# Designing an antibody Fv against an Actinotalea hydrogenase maturation protease

Our target is the hydrogenase maturation protease from Actinotalea: MRRLVIGLGCGSCGDDGVGPVVAGAVRELRLPDVHVVAVEDPAELVPLWGGAELVVVVDAIAAGGPPGSLTVVDLTARLEGAAVAGVDDGWMRGGVGRYAFGLAAAVQLGRALHRLPERLVLVGVEGSVFAAGAPLSPVVADAVRPASRAVAELVALEPASAGSALGSAYADRW

Our starting Fv, with heavy (H:) and light (L:) chains each numbered sequentially: VH: DVKLQESGGGLVQPGGSLKLSCAASGFTFSSSNMSWVRQTPEKRLEWVAYITSDGAKKYYPDTVKGRFTISRDNAKNTLYLQMNSLKEDTAMYYCAREAKVLYVGYGLDVWGAGTTVTVSS VL: DIQMTQSPSSLSASLGGKVTITCKASQDIYKYLAWYQHKPGKGPRLLIHYASTLHPGIPSRFSGSGSGRDYSFSISNLEPEDIATYYCLQDDNLFTFGGGTKLEIK

In silico complex, binder last:
């Protein structure tokens, strides 16, 4: 059973690099049966995630929260075309030079091609600085450790148990 | 210049112990994940230990787990390998630094020249 | 545990020629595949990481490709200094080296 962590974003594009950075930190944990990939182009998600038991995507978001804040959302209902409460496709960020093809579009394409994971969870980090060549802003860099812990717990738990453990209590523990 | 230099190899009896050191210079050692890799007399390369930059996580293959311990002293820019209960462990031992590209690790980019451990029977 | 099968175990080729070495993983390693050159008396030298990315300072006559379980490494325009043993390494799940390929130049 494949469990994937996918860091999505441009690693050299300011806070859009937070996905790859968190992926790198999770990769250092060397979790058994967990595969970690960093990708810039969301179209690459479809060939990677087909048939996976669990996919955790880490990405910069623009959900209106404070920079560096964490949002963890189970998007599995979107695999079937259902809306997920409190999720707006417009706040999922893409990096400089990337397709305008976001995570939502990757799910739609995966549905059309019958290439979807069994479960999909987003770990979003609110970004603020996206300039090409810029490093992560300090406040987003500070979010890397708690985001990595959130990801590690998601992939280490049974999917049902992971869903129930994700709320504010999880954020408070990290 | 980025450099790793191993020391502490030598001849040891079966069941004995030995501690290897690896001195690092020319880079920020405390930000780098490190490994020990050995080359056997049959010219096979075998990974034997990995440690994260802060020392919090350590990993070993089953062949050495419980007998070998990797450690680091970031204040001294030094990596260690404590080897106990030595048996079929004769090899050239290398320390190596994990390569990072945009925060993601991709293999081992800097290696020392190695130190030889011989377990005599 | 991920197994790496490297082929061939030895090669002989002419100066200026091209050689290709392959590694096959027992499972998908998500392009976490590196290629090393090893000469007697020295530590291994990283040539290629992430299947196809040249390490800084490595000549473009070295190349790598592959995805999934199947990976290839090539040297074009062979030079005398290319006499060495070459190894692949997977690092998707801990670390596993291939068995090595000894390259000789006629």
């Amino acid at each position: 059973m494949r469990r994937l962590v996918i860091g999505l974003g441009c690693g050299s594009c300011g806070d859009d690099g937070v996905g790859p950075v968190v992926a790198g930190a999770v990769r250092e944990l060397r979790l058994p049966d967990v595969h970690v990939v960093a990708v810039e182009d969301p179209a690459e998600l479809v060939p990677l995630w087909g048939g996976a038991e669990l996919v955790v995507v880490v990405d910069a978001i623009a959900a209106g929260g404070p920079p560096g804040s964490l949002t963890v959302v189970d998007l599995t209902a979107r695999l079937e075309g259902a809306a997920v409460a409190g999720v707006d496709d417009g706040w999922m960020r893409g990096g400089v030079g990337r397709y305008a093809f976001g995570l939502a579009a990757a799910v739609q394409l995966g549905r059309a091609l019958h290439r979807l994971p069994e479960r999909l969870v987003l770990v979003g980090v609110e970004g603020s600085v996206f300039a090409a060549g810029a490093p992560l802003s300090p406040v987003v860099a500070d979010a890397v450790r708690p985001a990595s812990r959130a990801v590690a717990e998601l992939v280490a738990l049974e999917p049902a148990s992971a869903g129930s453990a994700l709320g504010s209590a999880y954020a408070d523990r990290w | 210049d980025v450099k790793l230099q191993e020391s502490g190899g030598g001849l040891v009896q079966p069941g004995g112990s030995l501690k290897l050191s690896c001195a690092a210079s020319g880079f920020t050692f405390s930000s780098s994940n490190m490994s020990w890799v050995r080359q056997t007399p049959e010219k096979r390369l075998e990974w034997v230990a990995y440690i994260t930059s802060d020392g919090a996580k350590k990993y070993y293959p089953d062949t050495v787990k419980g007998r070998f311990t990797i450690s680091r002293d970031n204040a001294k820019n030094t990596l260690y390998l404590q080897m106990n209960s030595l048996k079929e462990d004769t090899a050239m031992y290398y320390c190596a630094r994990e390569a990072k590209v945009l925060y993601v690790g991709y293999g081992l980019d800097v290696w020392g020249a190695g130190t030889t451990v011989t377990v005599s029977s | 545990d991920i197994q790496m099968t490297q082929s061939p175990s030895s090669l002989s080729a002419s100066l200026g020629g091209k050689v290709t070495i392959t590694c096959k993983a027992s499972q998908d390693i998500y392009k976490y595949l590196a290629w090393y050159q090893h000469k007697p008396g020295k530590g291994p030298r990283l040539l290629i990481h992430y299947a196809s990315t040249l390490h800084p300072g490595i000549p473009s006559r070295f190349s790598g490709s592959g995805s999934g379980r199947d990976y290839s490494f090539s040297i074009s325009n062979l030079e005398p200094e290319d006499i060495a043993t070459y190894y692949c390494l997977q690092d998707d799940n801990l670390f596993t080296f291939g068995g090595g390929t000894k390259l000789e130049i006629k």

None of these binders has been made or tested; every structure and binding effect is a prediction.

## Round 1: H:N33V and L:Y30K

We begin with a swap in each chain. H:Asn33, in CDR-H1, hydrogen-bonds to target Glu28. L:Tyr30, in CDR-L1, hydrogen-bonds to target Arg2 and lies against Leu4, His35 and Val37.

Placed in the starting design, our baseline, H:N33V and L:Y30K shift predicted binding very unfavorably. The model finds no reliable pose, so we cannot read new contacts or divide the blame. We keep the baseline.

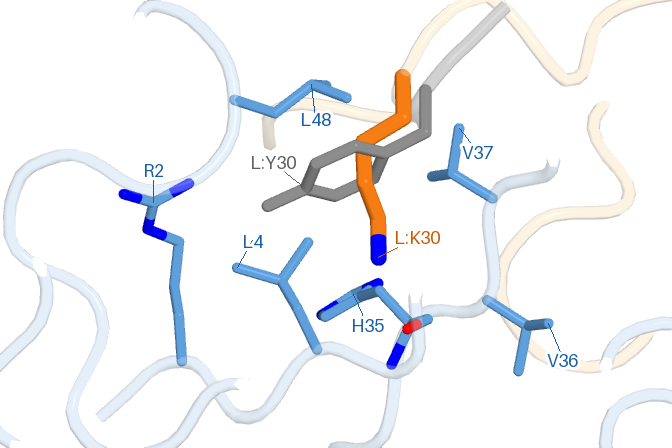
L:Y30K laid onto the earlier pose near target Arg2, Leu4, His35 and Val37, with the old side chain gray, the new one orange and target residues blue. The close-ups each come from a single predicted structure, whose polar contacts are dashed; only those that persist from model to model count as bonds in the text.

## Round 2: L:Y30K

Now take L:Y30K alone, replacing that same ring beside target Arg2, Leu4, His35 and Val37.

Under this swap, predicted affinity goes down sharply, again with no trustworthy pose. So the lysine is enough to do the damage. It probably covers this largely nonpolar patch poorly, while bringing a positive charge near Arg2. Tyrosine stays.

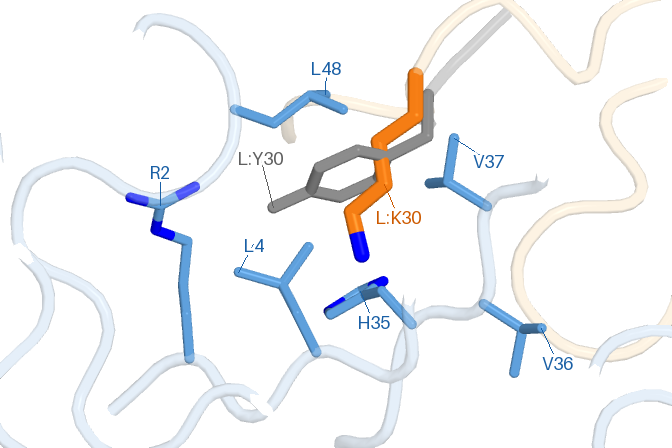
L:Y30K laid onto the earlier pose, with target Arg2, Leu4, His35, Val36, Val37 and Leu48.

## Round 3: H:A56G, H:K57Y and L:T53S

In CDR-H2, H:Lys57 rests against target Leu29. Neither its neighbor H:Ala56 nor L:Thr53, in CDR-L2, makes lasting contact.

Due to these swaps, the modelled interaction is reinforced. H:Tyr57 keeps Leu29, reaches target Arg173 and hydrogen-bonds to the backbones of Tyr170 and Arg173; the other new residues stay out of contact. The pose also moves: H:Tyr50 bonds to the Glu28 backbone, and L:Phe95 replaces L:Leu94 against Arg30. We cannot credit any single swap, and all three enter the baseline.

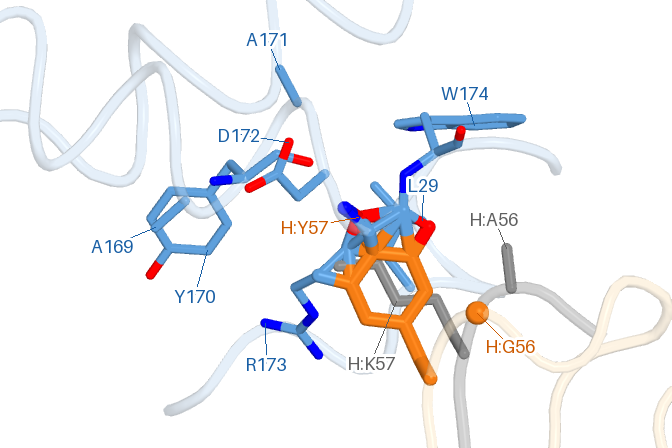
H:K57Y and H:A56G, with target Leu29 and the stretch from Ala169 to Trp174.

## Round 4: H:K100F and L:Y32A

H:Lys100, in CDR-H3, forms a salt bridge with target Glu28. L:Tyr32, in CDR-L1, leans on target Arg27 and Val36 and hydrogen-bonds to the Val36 backbone.

Carrying H:K100F and L:Y32A, the modelled complex appears far less stable than the baseline. The phenylalanine only grazes Glu28, the alanine hardly reaches Arg27, and L:Tyr30 loses Val37. A new bond from H:Tyr103 to the target Gly11 backbone evidently cannot compensate. The lost charge pair, the lost ring or both could be responsible. We drop both swaps.

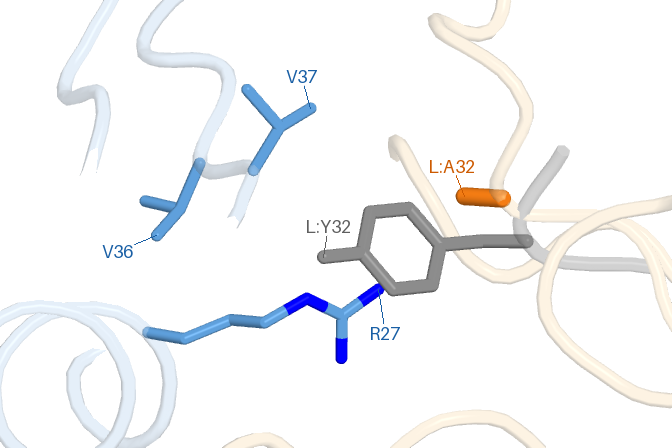
L:Y32A, with target Arg27, Val36 and Val37.

## Round 5: L:Q27R and L:Y50W

Next we visit the rim, where L:Gln27 in CDR-L1 brushes target His35, and L:Tyr50 in CDR-L2 brushes Val37.

These swaps, placed in the baseline, leave predicted binding about where it was. The arginine only skims target Asp33, and the tryptophan finds no consistent partner, so neither seems to add much. Elsewhere, contacts around Glu28 reshuffle and L:Tyr30 loses its bond to Arg2. Neither swap is kept.

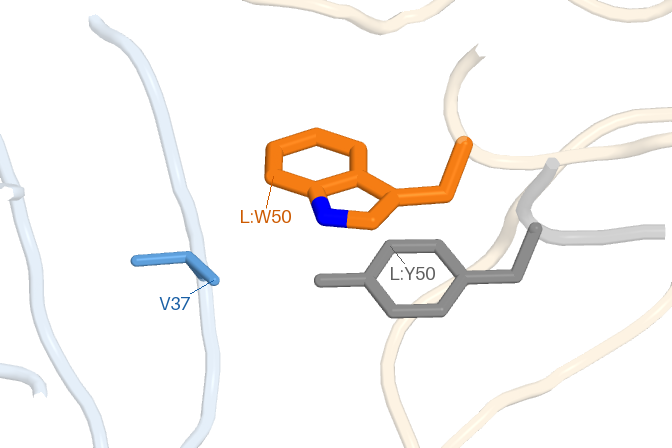
L:Y50W, with target Val37.

## Round 6: L:N93K

L:Asn93, in CDR-L3, makes glancing contact with target Asp33. What happens with a lysine there?

Under L:N93K, computed affinity holds steady. You might expect a salt bridge, but the lysine touches Asp33 just as faintly. A nearby opposite charge apparently offers little unless the groups actually meet. The baseline stands.

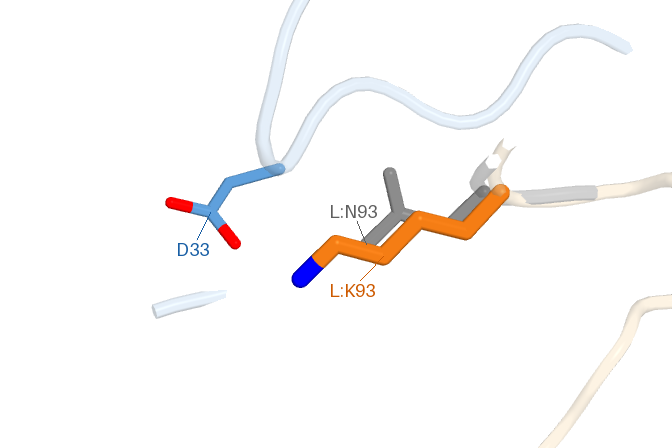
L:N93K, with target Asp33.

## Round 7: L:N93Q

Stay with L:Asn93, at the edge of target Asp33, and lengthen it by one methylene.

Due to L:N93Q, the predicted interaction is reinforced. Glutamine hydrogen-bonds to the backbones of target Asp33 and Val34 and settles against His35, while L:Leu94 regains Arg30. The likely explanation is reach combined with chemistry: asparagine has the amide but is short, and lysine is long but cannot both donate and accept hydrogen bonds. We carry this swap forward.

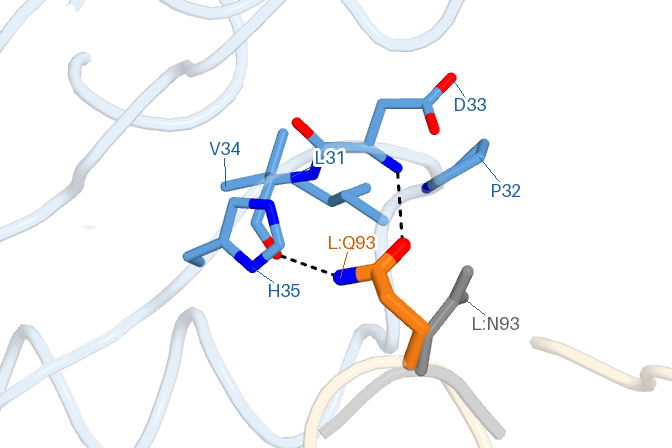
L:N93Q, with the target segment from Leu31 to His35.

## Round 8: H:Y57A

In the current baseline, H:Tyr57 lies against target Leu29. This swap trims it to a methyl group.

Carrying H:Y57A, the complex is predicted to be about as stable as the baseline. Alanine gives up Leu29 and touches target Arg173. The ring therefore looks dispensable here, which warns us against attributing round 3 to its contacts. With nothing gained, we retain tyrosine.

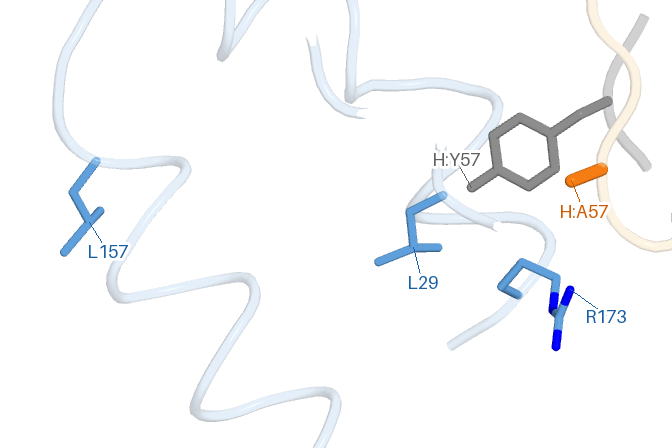
H:Y57A, with target Leu29, Leu157 and Arg173.

## Round 9: H:L102S, H:G105S and L:F95L

In CDR-H3, H:Leu102 has no regular partner, while H:Gly105 bonds through its backbone to target Arg27. In CDR-L3, L:Phe95 rests against target Arg30.

Together, these swaps leave modelled binding essentially unchanged. H:Ser102 stays clear of the target, and H:Ser105 preserves the backbone bond, which needs no particular side chain. L:Leu95 only grazes Arg30, and H:Glu98 sits near the like-charged target Glu28. These changes seem tolerated as a group, but we adopt none.

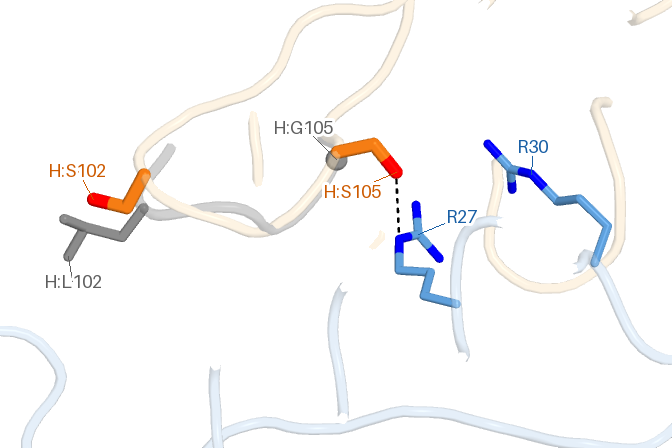
H:G105S and H:L102S, with target Arg27 and Arg30.

## Round 10: L:L94P

L:Leu94 is another CDR-L3 residue that lies against target Arg30.

Under L:L94P, predicted affinity stays level. Proline scarcely reaches Arg30, while H:Asn33 gains a bond to target Glu28 and H:Glu98 again sits near that acid. The leucine contact is probably a minor one, since other residues also surround Arg30. We keep the baseline.

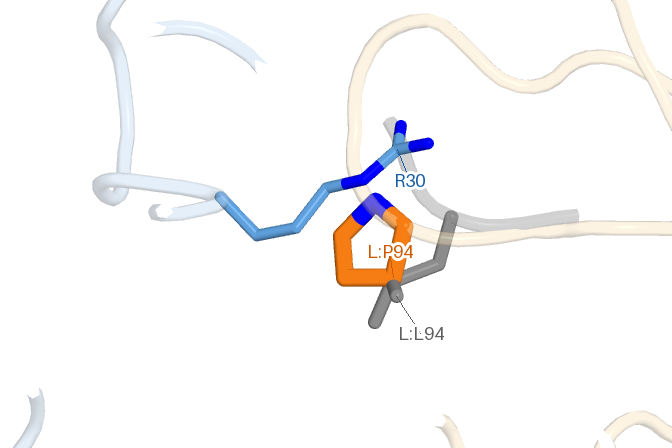
L:L94P, with target Arg30.

## Round 11: H:V104F and H:G105N

Back in CDR-H3, H:Val104 lightly touches Pro20, Gly24 and Arg27 on a target helix. H:Gly105 has its backbone bond to Arg27.

Due to this pair, the computed interaction is strengthened. H:Phe104 spreads across Ala23, Gly24 and Arg27 and onto Val36, Val37 and Ala38 of the neighboring strand. H:Asn105 keeps the backbone bond and meets Glu28. H:Asn33 and H:Tyr59 also gain bonds to the Glu28 and Arg30 backbones, respectively.

Plausibly, the larger hydrophobic side chain covers surface that valine leaves open, though we cannot separate its effect from the asparagine's. Both join the baseline.

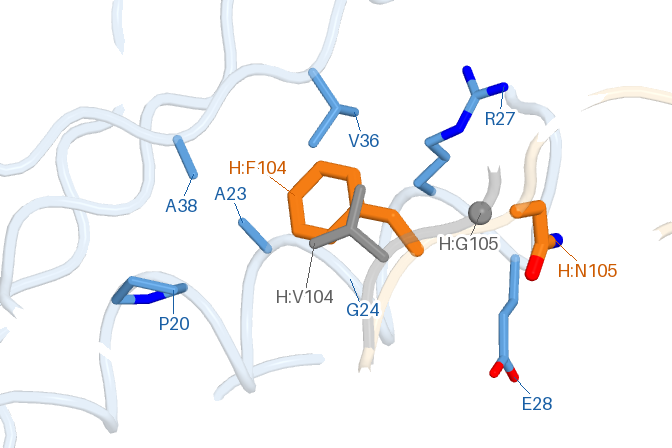
H:V104F and H:G105N, with target Pro20, Ala23, Gly24, Arg27, Glu28, Val36 and Ala38.

## Round 12: H:D54S, H:Y57L and H:G107L

H:Asp54 in CDR-H2 and H:Gly107 in CDR-H3 make no sustained contact, and H:Tyr57 sits against target Leu29.

Carrying these swaps, the modelled complex appears less stable than the baseline. H:Leu57 touches Leu29 and Ala165, H:Ser54 brushes Ser168 and Ala169, and H:Leu107 grazes Arg30. But the pose moves: although H:Tyr106 gains Glu28, H:Phe104 loses Ala23 and Val36, and H:Asn105 loses its bond to Arg27. Added bulk at H:107 may disturb the loop, but that swap is never tested alone. We discard the set.

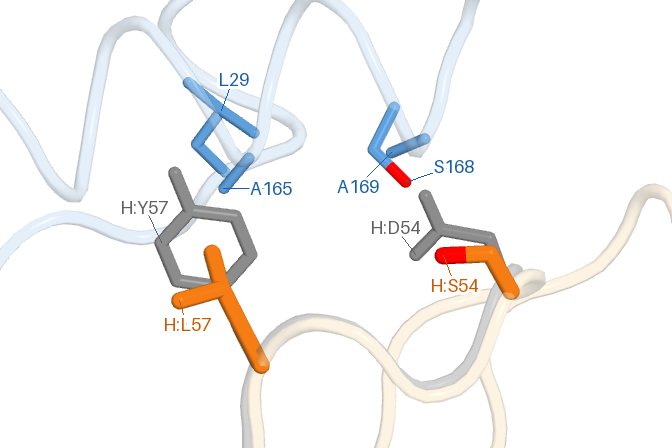
H:Y57L and H:D54S, with the old binder laid onto the new pose beside target Leu29, Ala165, Ser168 and Ala169.

## Round 13: H:G56S

H:Gly56, in CDR-H2, has no lasting contact with the target.

H:G56S, placed in the baseline, leaves predicted binding much as it was. Serine finds no partner either, suggesting that this spot accepts a small side chain without using it. Glycine remains.

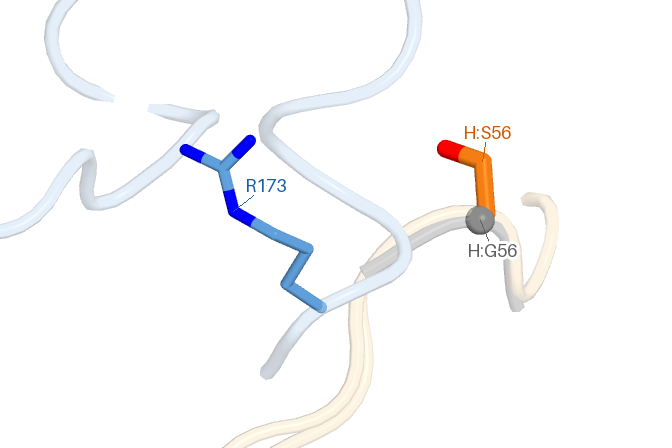
H:G56S, with target Arg173.

## Round 14: H:D54T

This swap removes the charge from H:Asp54, which also stands clear of the target.

Under H:D54T, expected affinity holds steady. Threonine stays out of contact too, although H:Lys100 now nestles against target Glu28. The aspartate's charge seems to matter little for binding, and the baseline is unchanged.

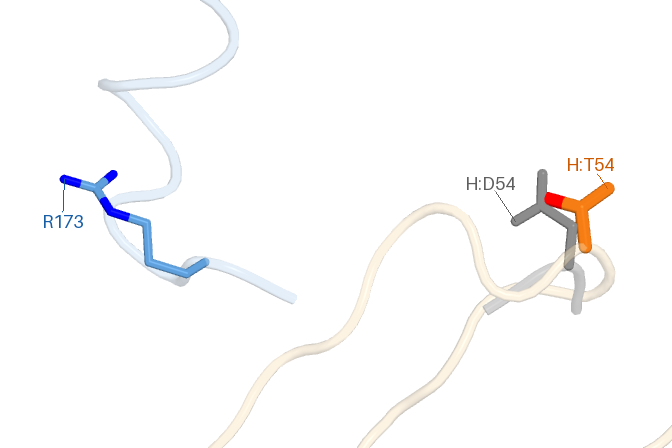
H:D54T, with target Arg173.

## Round 15: H:T52I and H:F104M

H:Thr52, in CDR-H2, just reaches target Glu28. H:Phe104 spans the helix at Ala23, Gly24 and Arg27 and the strand from Val36 to Ala38.

With these swaps, the predicted interaction is undisturbed overall. Isoleucine makes fuller contact with Glu28, while methionine holds the helix but lets go of the strand. The backbone bonds that H:Asn33 and H:Tyr59 gained in round 11 disappear. Either a sizable hydrophobic residue on the helix suffices, or isoleucine offsets a loss. We keep neither swap.

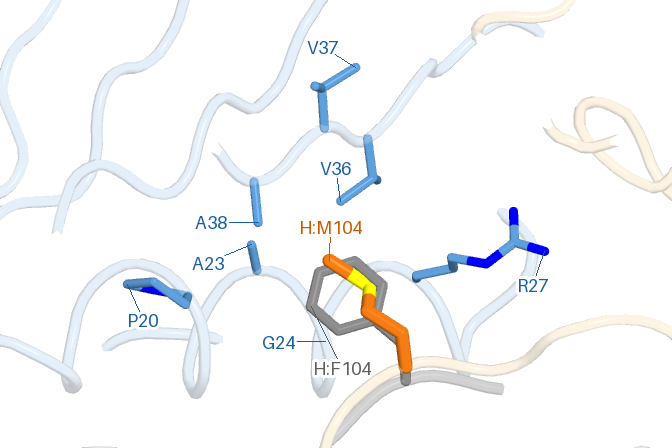
H:F104M, with target Pro20, Ala23, Gly24, Arg27 and Val36 to Ala38.

## Round 16: H:Y103R, L:Y30H and L:D92S

H:Tyr103, in CDR-H3, rests against target Val21. L:Tyr30 bonds to target Arg2 and covers His35, Val37 and Leu48. L:Asp92, in CDR-L3, both touches and hydrogen-bonds to His35.

Carrying these swaps, the complex is predicted to be much less stable than the baseline. H:Arg103 still meets Val21, but L:His30 retains only Val37, and L:Ser92 merely skims Arg27, Arg30 and His35. H:Phe104 also loses Val36. A loosened hold around His35 is a likely cause, consistent with round 2, though each swap's share is unknown. None goes forward.

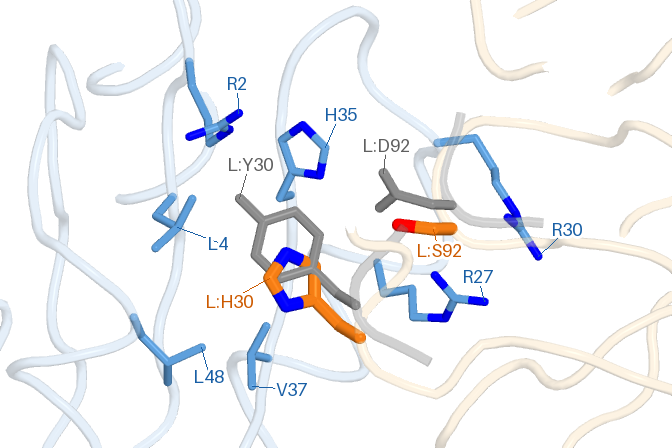
L:Y30H and L:D92S, with target Arg2, Leu4, Arg27, Arg30, His35, Val37 and Leu48.

## Round 17: H:Y59W

H:Tyr59, in CDR-H2, hydrogen-bonds to the backbones of target Leu29 and Arg30 and lies against Arg30 and Tyr170.

Placed in the baseline, H:Y59W leaves computed binding about where it was. Tryptophan keeps the Leu29 bond and the packing against Arg30, but exchanges the other bond and Tyr170 for contact with Leu31 and Pro32. That looks like an even trade, and tyrosine stays.

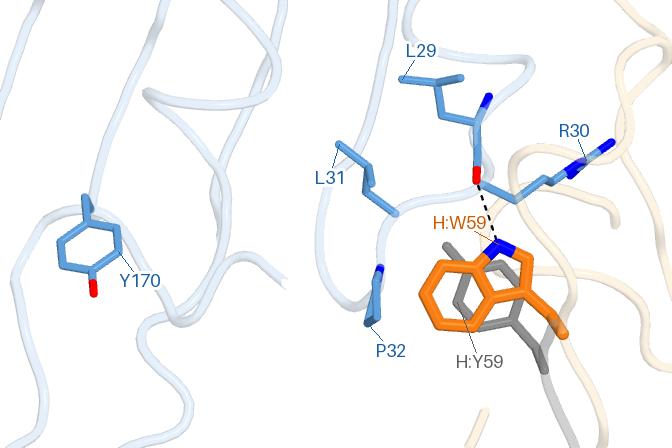
H:Y59W, with target Leu29, Arg30, Leu31, Pro32 and Tyr170.

## What this target wants from a binder

Our best design comes from round 11 and carries H:A56G, H:K57Y, H:V104F, H:G105N, L:T53S and L:N93Q. It is predicted to bind far better than the start, with a confidently modelled interface.

Here is its sequence: VH: DVKLQESGGGLVQPGGSLKLSCAASGFTFSSSNMSWVRQTPEKRLEWVAYITSDGGYKYYPDTVKGRFTISRDNAKNTLYLQMNSLKEDTAMYYCAREAKVLYFNYGLDVWGAGTTVTVSS VL: DIQMTQSPSSLSASLGGKVTITCKASQDIYKYLAWYQHKPGKGPRLLIHYASSLHPGIPSRFSGSGSGRDYSFSISNLEPEDIATYYCLQDDQLFTFGGGTKLEIK

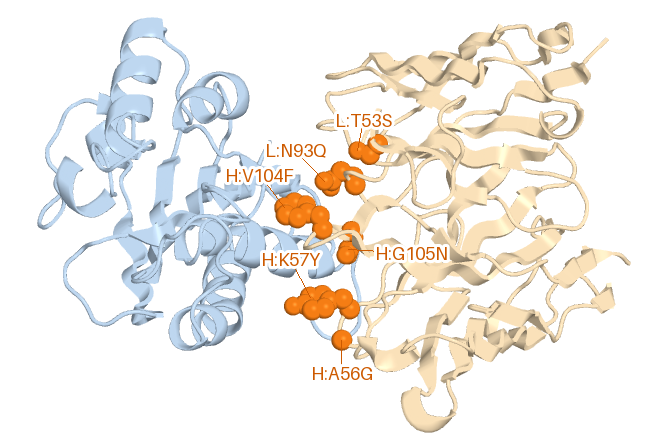
The whole final complex, with the target pale blue, the binder pale orange and side chains that differ from the start as orange spheres.

The predictions favor complementary charges around the end of the target helix: L:Asp91 for Arg27, H:Lys100 for Glu28 and H:Glu98 for Arg30. These pairs appear in both the starting and final models, though none is tested alone. An aromatic at H:59, tyrosine or tryptophan, suits the adjoining loop.

Along the target strand, they favor tyrosines at L:30 and L:32, which combine broad packing with hydrogen bonds, and aspartate at L:92 for His35. The clearest single gain is glutamine at L:93, an amide long enough to reach the Asp33 and Val34 backbone. In CDR-H3, they favor a large hydrophobic residue at H:104, over Ala23 and Gly24, alongside asparagine at H:105 with its backbone bonded to Arg27.

Above all, the predictions argue against lysine at L:30. They also disfavor combinations that shrink L:Tyr30, L:Tyr32 or L:Asp92, remove the H:Lys100 charge or put bulk at H:107. The tested changes at H:54, H:56, H:57 and L:94 make little predicted difference on their own, and added charge or size at the rim brings no predicted gain when it finds no real partner.